The target is a LysR family transcriptional regulator from Pseudomonadota, and the sequence used here may be a single domain of it. The site is a mostly helical surface flanked by short strands and a glycine-rich loop, with a mixture of aromatic, aliphatic and charged side chains.

Target sequence: MENDPRLSLRLHFDSLTFGRGKADLLQAIAEEGSISAAGRRLGMSYRRAWALVEEMNRHFRAPLVESARGGAGGGGAGLTDLGRAVLGEYRALESLVRGAPQLAALRDMLARK

The binder is a nanobody (VHH) of 121 residues.

Starting sequence: QVQLQESGGGVVGPGGSLRLACAFSGRTSGIFATAWFRQTPGEERDFVAAIFWSSRITSYGDFVEGRFTITRDNAKNTVNLQMNFLKPEDTADYYCAAVSRISLDEEEEYWGQGTQVTVSS

All structures and outcomes here are computational predictions, and none comes from an assay. Residues are numbered sequentially along each chain, not by an antibody numbering scheme. Every edit is made in the binder, and each design is compared with the parent sequence, meaning the best one so far. At the outset this is the starting sequence, which the modelling cannot place reliably on the target.

E107D, in CDR3, is worth a look because it is predicted to impair binding. It keeps the negative charge and shortens the side chain by one carbon. Neither version settles into a trustworthy pose, so no contact can be blamed, and the parent sequence stays.

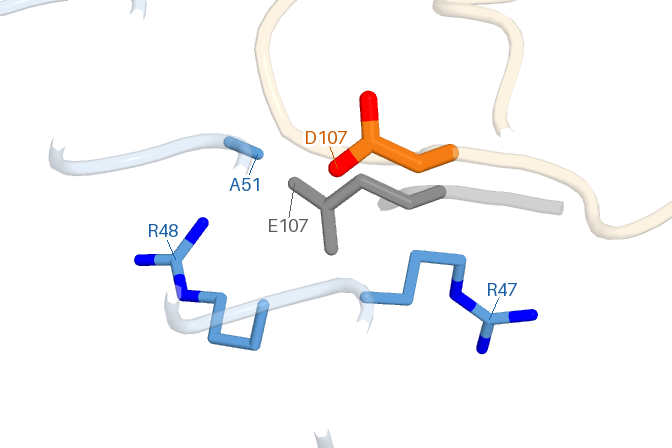
E107D beside target R47, R48 and A51, with the old side chain in gray, the new one in orange and target residues in blue. Only one of the repeated predictions is pictured each time, with dashes for its possible hydrogen bonds; only those that persist from model to model count as bonds in the text.

Put simply, E106D makes this binder stick less tightly in the prediction. This is the same shortening at the neighboring CDR3 position. The binder's placement is again uncertain, and the edit is dropped.

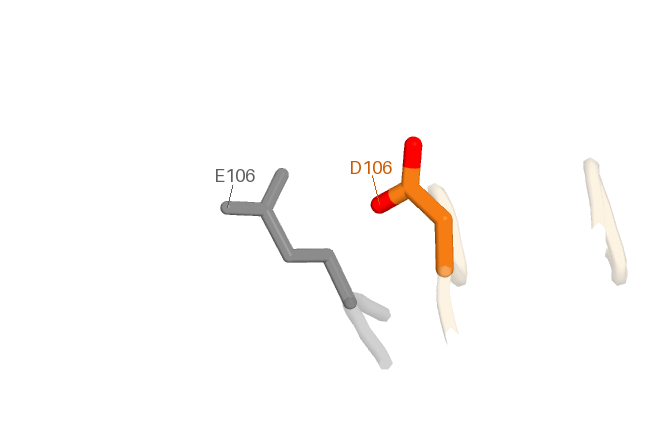
E106D, with no target residue near enough to be drawn.

L104M/E107D/E109I seems to hurt predicted binding. These CDR3 edits swap a branched side chain for a flexible one, shorten one acid and replace another with a hydrocarbon. No dependable interface emerges to explain the result, and none of them is kept.

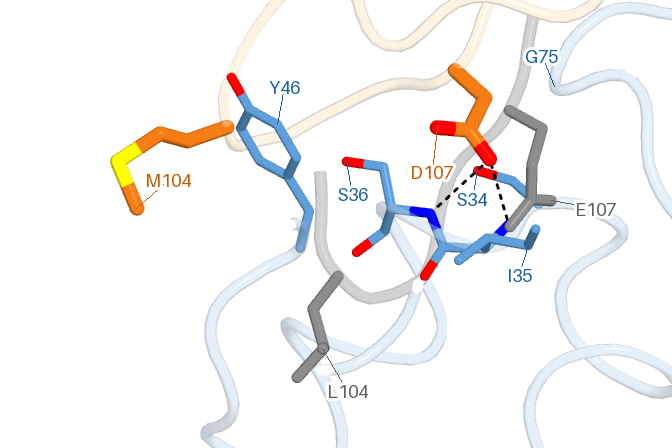
E107D and L104M, with the old binder laid onto the new pose and target S34, I35, S36, Y46 and G75 drawn.

What E107F produces is weaker predicted binding. An aromatic ring in place of an acid offers more surface to bury, but that alone does not give this binder a defined position on the target. The parent sequence is unchanged.

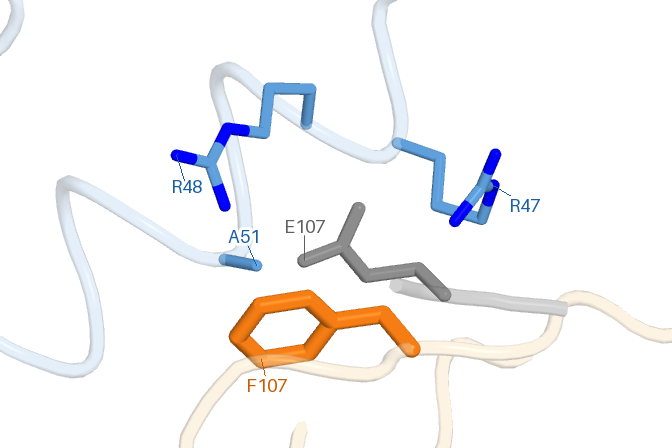
E107F beside target R47, R48 and A51.

F32R/A33K/E107Y deserves a look because it impairs modelled binding. It adds positive charge to CDR1 and exchanges a CDR3 acid for tyrosine. With the pose still unresolved, the loss cannot be tied to a particular contact, and the design is set aside.

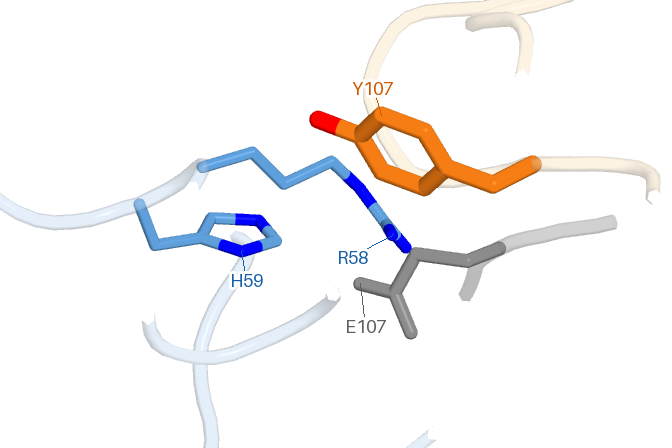
E107Y, with the old binder laid onto the new pose and target R58 and H59 drawn.

In plain terms, F32I is expected to loosen the binder's hold. This CDR1 position stays hydrophobic but trades a flat ring for a smaller, branched side chain. There are no reliable contacts to compare, and the starting sequence remains the parent sequence.

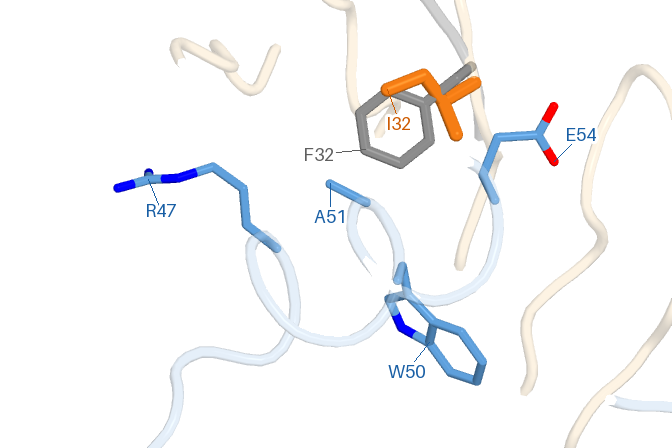
F32I beside target R47, W50, A51 and E54.

F52M/L104E/E107L seems to help predicted binding greatly, and the binder now takes up a well-defined pose. In CDR2, M52 rests against target W50 and V53. In CDR3, E104 forms a salt bridge with target R58, although it also lies near the like-charged target E55, while L107 lies against target R47 and A51.

The chemistry is plausible at each position. Methionine can bend around a tryptophan ring, glutamate complements arginine, and leucine can cover both an alanine and the hydrocarbon stem of an arginine. Because the edits arrive together, none can claim the gain alone. All three are carried forward in the new parent sequence.

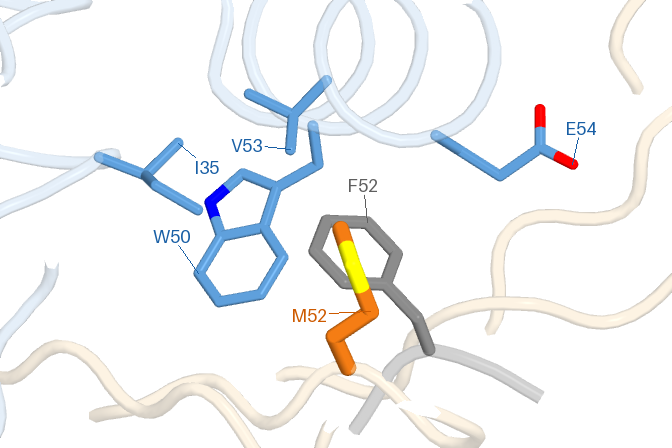
F52M beside target I35, W50, V53 and E54.

M52L/S55T/L107E yields much weaker predicted binding. Where M52 sat snugly on target W50 and V53, leucine only grazes them and E54. Binder position 55, in CDR2, stays peripheral, brushing target N57 instead of S67. E107 still lies against target R47 and A51 and adds a salt bridge to R48, and binder E109 gains packing on target R47.

CDR2, however, loosens more widely. Binder I57 leaves target I35, binder S59 stops packing on target S36, and binder T58 loses its backbone hydrogen bond with target G76. The new salt bridge apparently cannot pay for all this, and the parent sequence stands.

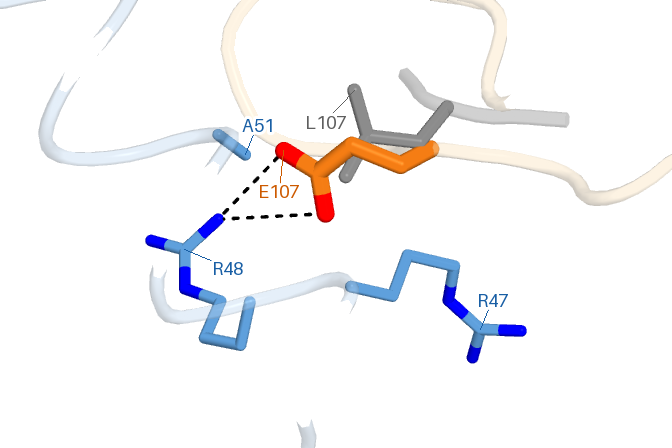
L107E beside target R47, R48 and A51.

R101W, in CDR3, merits attention because it is predicted to impair binding. The arginine donates a hydrogen bond to the backbone of target A51 and forms a salt bridge with target E54, despite being close to the positive target R58. Tryptophan merely leans on A51. Binder E104 also loses its bridge to target R58, along with its proximity to E55, while binder E109 gains packing on target R47. The likely lesson is that this polar patch rewards charge pairing more than bulk. R101 is retained.

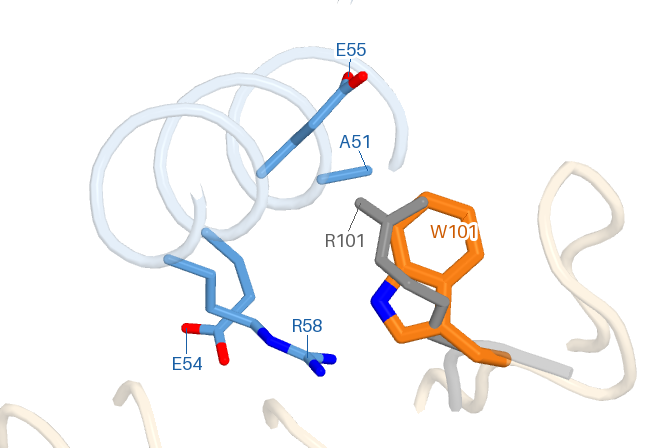
R101W beside target A51, E54, E55 and R58.

Simply put, M52N/R56G/L107E makes the modelled binder stick far less tightly. The shorter, polar N52 keeps contact with target W50 but not V53. Binder position 56, in CDR2, only skims target S67 as either arginine or glycine. E107 again bridges to target R48, and binder E109 again packs on target R47. Binder S59 shifts its hydrogen bond from target S36 to the backbone of I35, and binder Y60 comes away from target G73.

This design is also discarded. Both designs that replace M52 and L107 together fare badly, which suggests that the pair is valuable without revealing which member matters more.

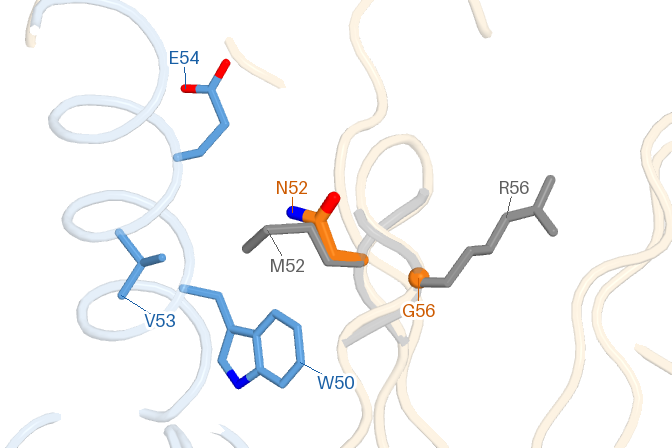
M52N and R56G, with target W50, V53 and E54 drawn.

V99L, in CDR3, appears to help predicted binding a great deal. Leucine touches the same target residues as valine, Y46 and R47, but reaches one carbon farther. Around it, binder A50 gains packing on target Y46, and binder E104 gains a hydrogen bond to target H59. Binder S59 trades its hydrogen bond with target S36 for one to the backbone of I35, while binder F32 leaves target W50 and binder Y60 leaves target G73.

As this is a lone edit, the gain belongs to it. Leucine probably fills the space beside the target's tyrosine better and lets the whole interface settle a little differently. V99L joins the parent sequence.

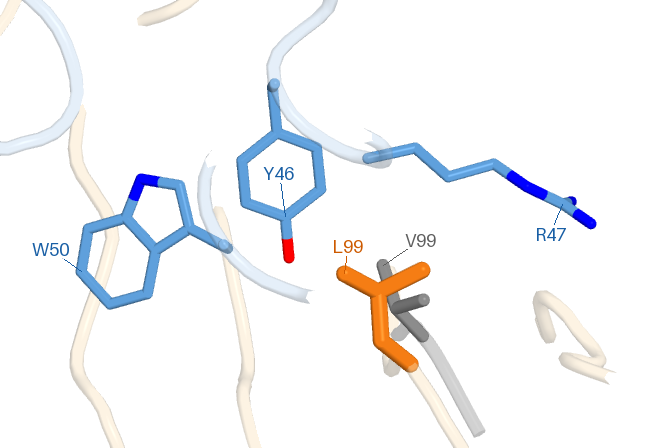
V99L beside target Y46, R47 and W50.

What E109D produces is essentially unaltered predicted binding. The shorter CDR3 acid keeps the salt bridge with target R47 and also packs against that residue. Either length seems able to supply the charge, and with no clear gain the parent sequence keeps E109.

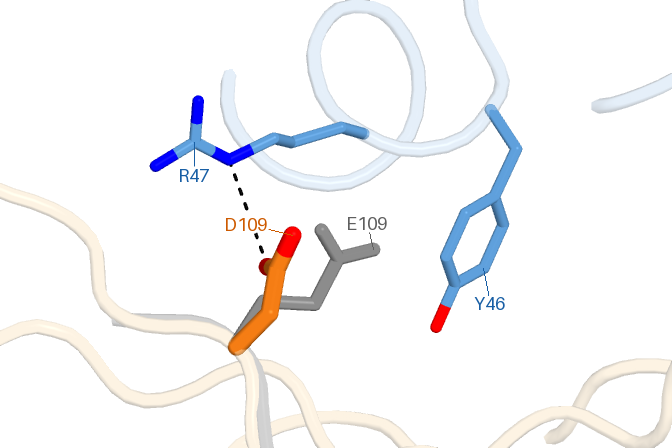
E109D beside target Y46 and R47.

T34I, in CDR1, is worth examining because it impairs computed binding. Threonine makes only glancing contact with target Y46, and isoleucine makes no lasting contact with the target at all. Binder A50 also loses its packing on Y46. The threonine may therefore matter by supporting its neighbors, and it is kept.

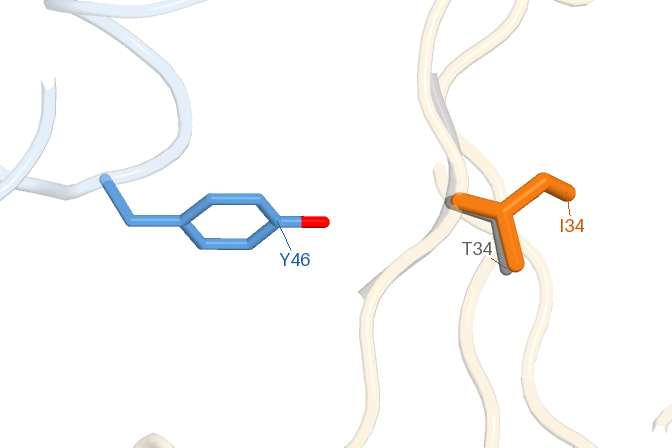
T34I beside target Y46.

Put simply, T58R/A97E/L99N is predicted to make the binder stick less tightly. In CDR2, R58 preserves the backbone hydrogen bond with target G76, packs on G74 and adds hydrogen bonds to the backbone of G73 and G74. Binder Y60 also engages target G73, and binder S59 switches from the backbone of target I35 back to S36. In CDR3, E97 hydrogen bonds to target Y46, which alanine hardly reached. N99 stays against target R47 but hydrogen bonds to Y46 instead of packing on it.

Extra hydrogen bonds need not mean better binding, since polar groups must give up water to form them. Losing the hydrophobic cover on target Y46 may be the larger cost, though these edits are not separated. None is adopted.

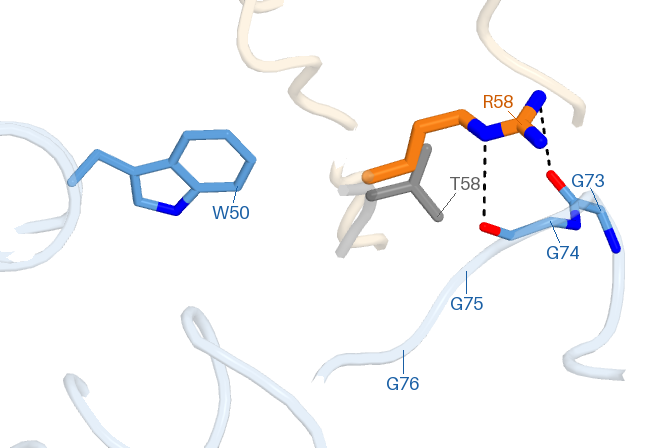
T58R, with target W50, G73, G74, G75 and G76 drawn.

T34S/R101W/E104D seems to hurt modelled binding. Binder S34 has no stable target contact, and binder A50 again slips off target Y46. W101 touches only target A51, giving up the arginine's backbone hydrogen bond, its salt bridge with E54 and its packing on E54 and R58. The shorter D104 escapes the like charge of target E55 but no longer reaches R58 or H59. A new hydrogen bond from the backbone of binder S55 to target S67 does not appear to compensate. R101W is unfavorable by itself in an earlier design, so the cost of the other edits is uncertain. The parent sequence holds.

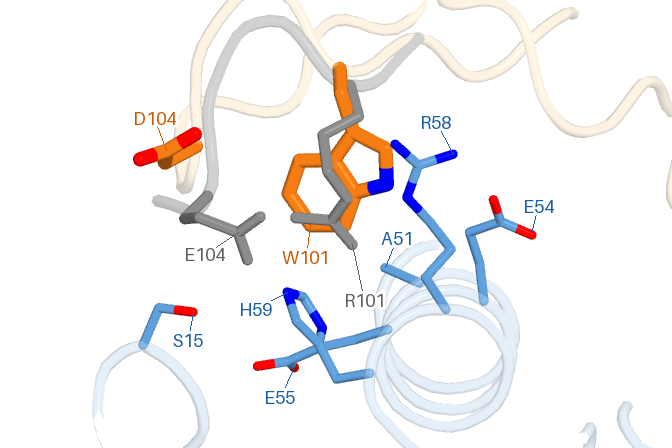
R101W and E104D, with target A51, E54, E55, R58 and H59 among the residues drawn.

The result of A50F/S55T/L99M is far weaker predicted binding. In CDR2, F50 keeps the alanine's contact with target W50 but loses Y46, and T55 stays at the fringe near target N57 and S67. M99 holds target R47 but not Y46, and binder A35 loses Y46 too. Binder S59 drops its hydrogen bond to the backbone of target I35.

Binder M52 gains packing on target E54 and binder E109 gains a hydrogen bond to target Y46, yet the nonpolar cluster around that tyrosine has largely come apart. Crowding by the new phenylalanine is one possible cause. These edits are not carried forward.

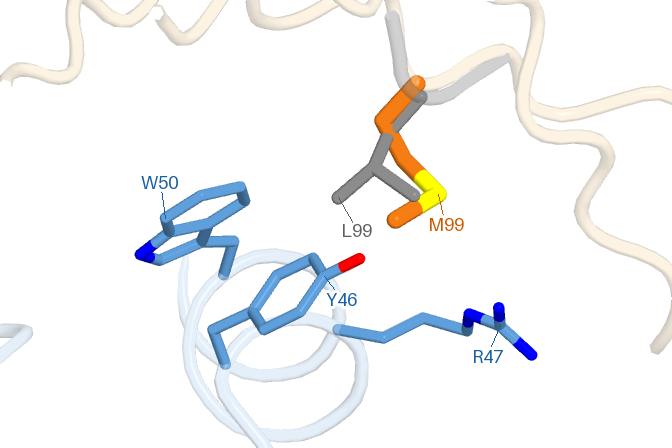
L99M, from the A50F/S55T/L99M design, beside target Y46, R47 and W50.

L99M alone is worth a look because it is predicted to impair binding. Methionine keeps the leucine's contacts with target Y46 and R47 and even reaches W50, so the contacts do not explain the decline. Leucine may simply fit better, with less flexibility to lose on binding. The drop is smaller than in the previous design, suggesting that A50F, S55T or both add to the damage there. L99 stays.

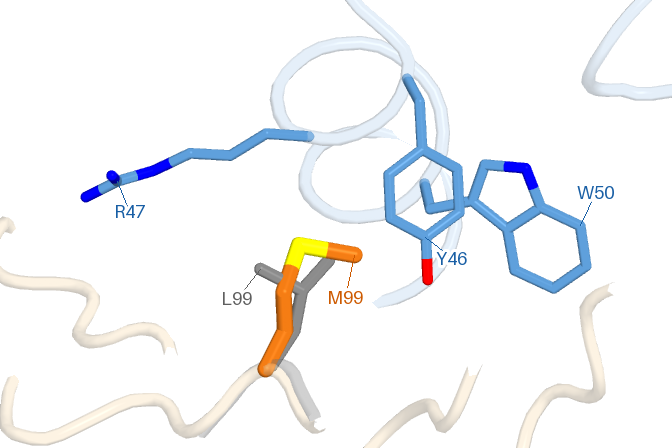
L99M as a single edit, beside target Y46, R47 and W50.

The best design overall is F52M/V99L/L104E/E107L. Its predicted binding is far better than that of the starting sequence, and its interface is modelled with confidence.

Final sequence: QVQLQESGGGVVGPGGSLRLACAFSGRTSGIFATAWFRQTPGEERDFVAAIMWSSRITSYGDFVEGRFTITRDNAKNTVNLQMNFLKPEDTADYYCAALSRISEDELEEYWGQGTQVTVSS

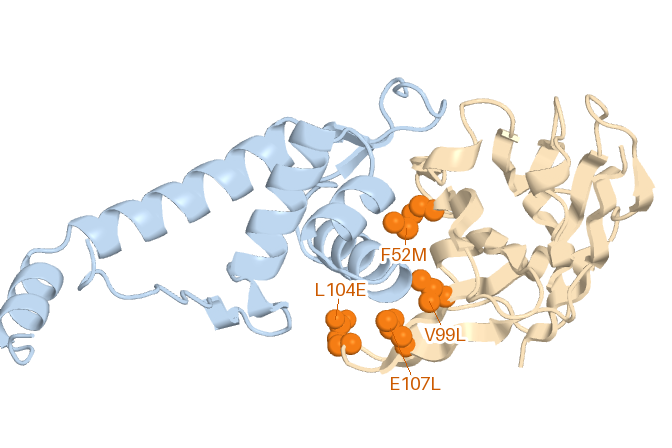
The whole final complex, with the target in pale blue, the binder in pale orange and the side chains that differ from the start as orange spheres.

The predictions favor a close hydrophobic fit around target Y46, R47, W50, A51 and V53. Binder A35, F37, A50 and L99 surround Y46, with leucine preferred at position 99 over valine or methionine, and T34 seems to support this cluster. Flexible M52 covers target W50 and V53, nonpolar L107 covers target R47 and A51, and binder F32 rests on target A51 and E54. The support for M52 and L107 comes only from combined edits.

Around this core, the predictions favor long, complementary charged side chains: binder R101 for target E54, binder E104 for target R58 and H59, and either acid at binder position 109 for target R47. Binder D62 also pairs with target R40. Binder residues 57 to 60 hold the other flank, packing and hydrogen bonding along target S34 to S36, the V65 to S67 strand and the glycine-rich loop.

The changes to avoid, on these predictions, are tryptophan at binder position 101, isoleucine at 34, replacing M52 and L107 together, and combinations that put bulky or polar side chains around target Y46. An added salt bridge or hydrogen bond is not expected to pay off when it comes at the expense of that packing.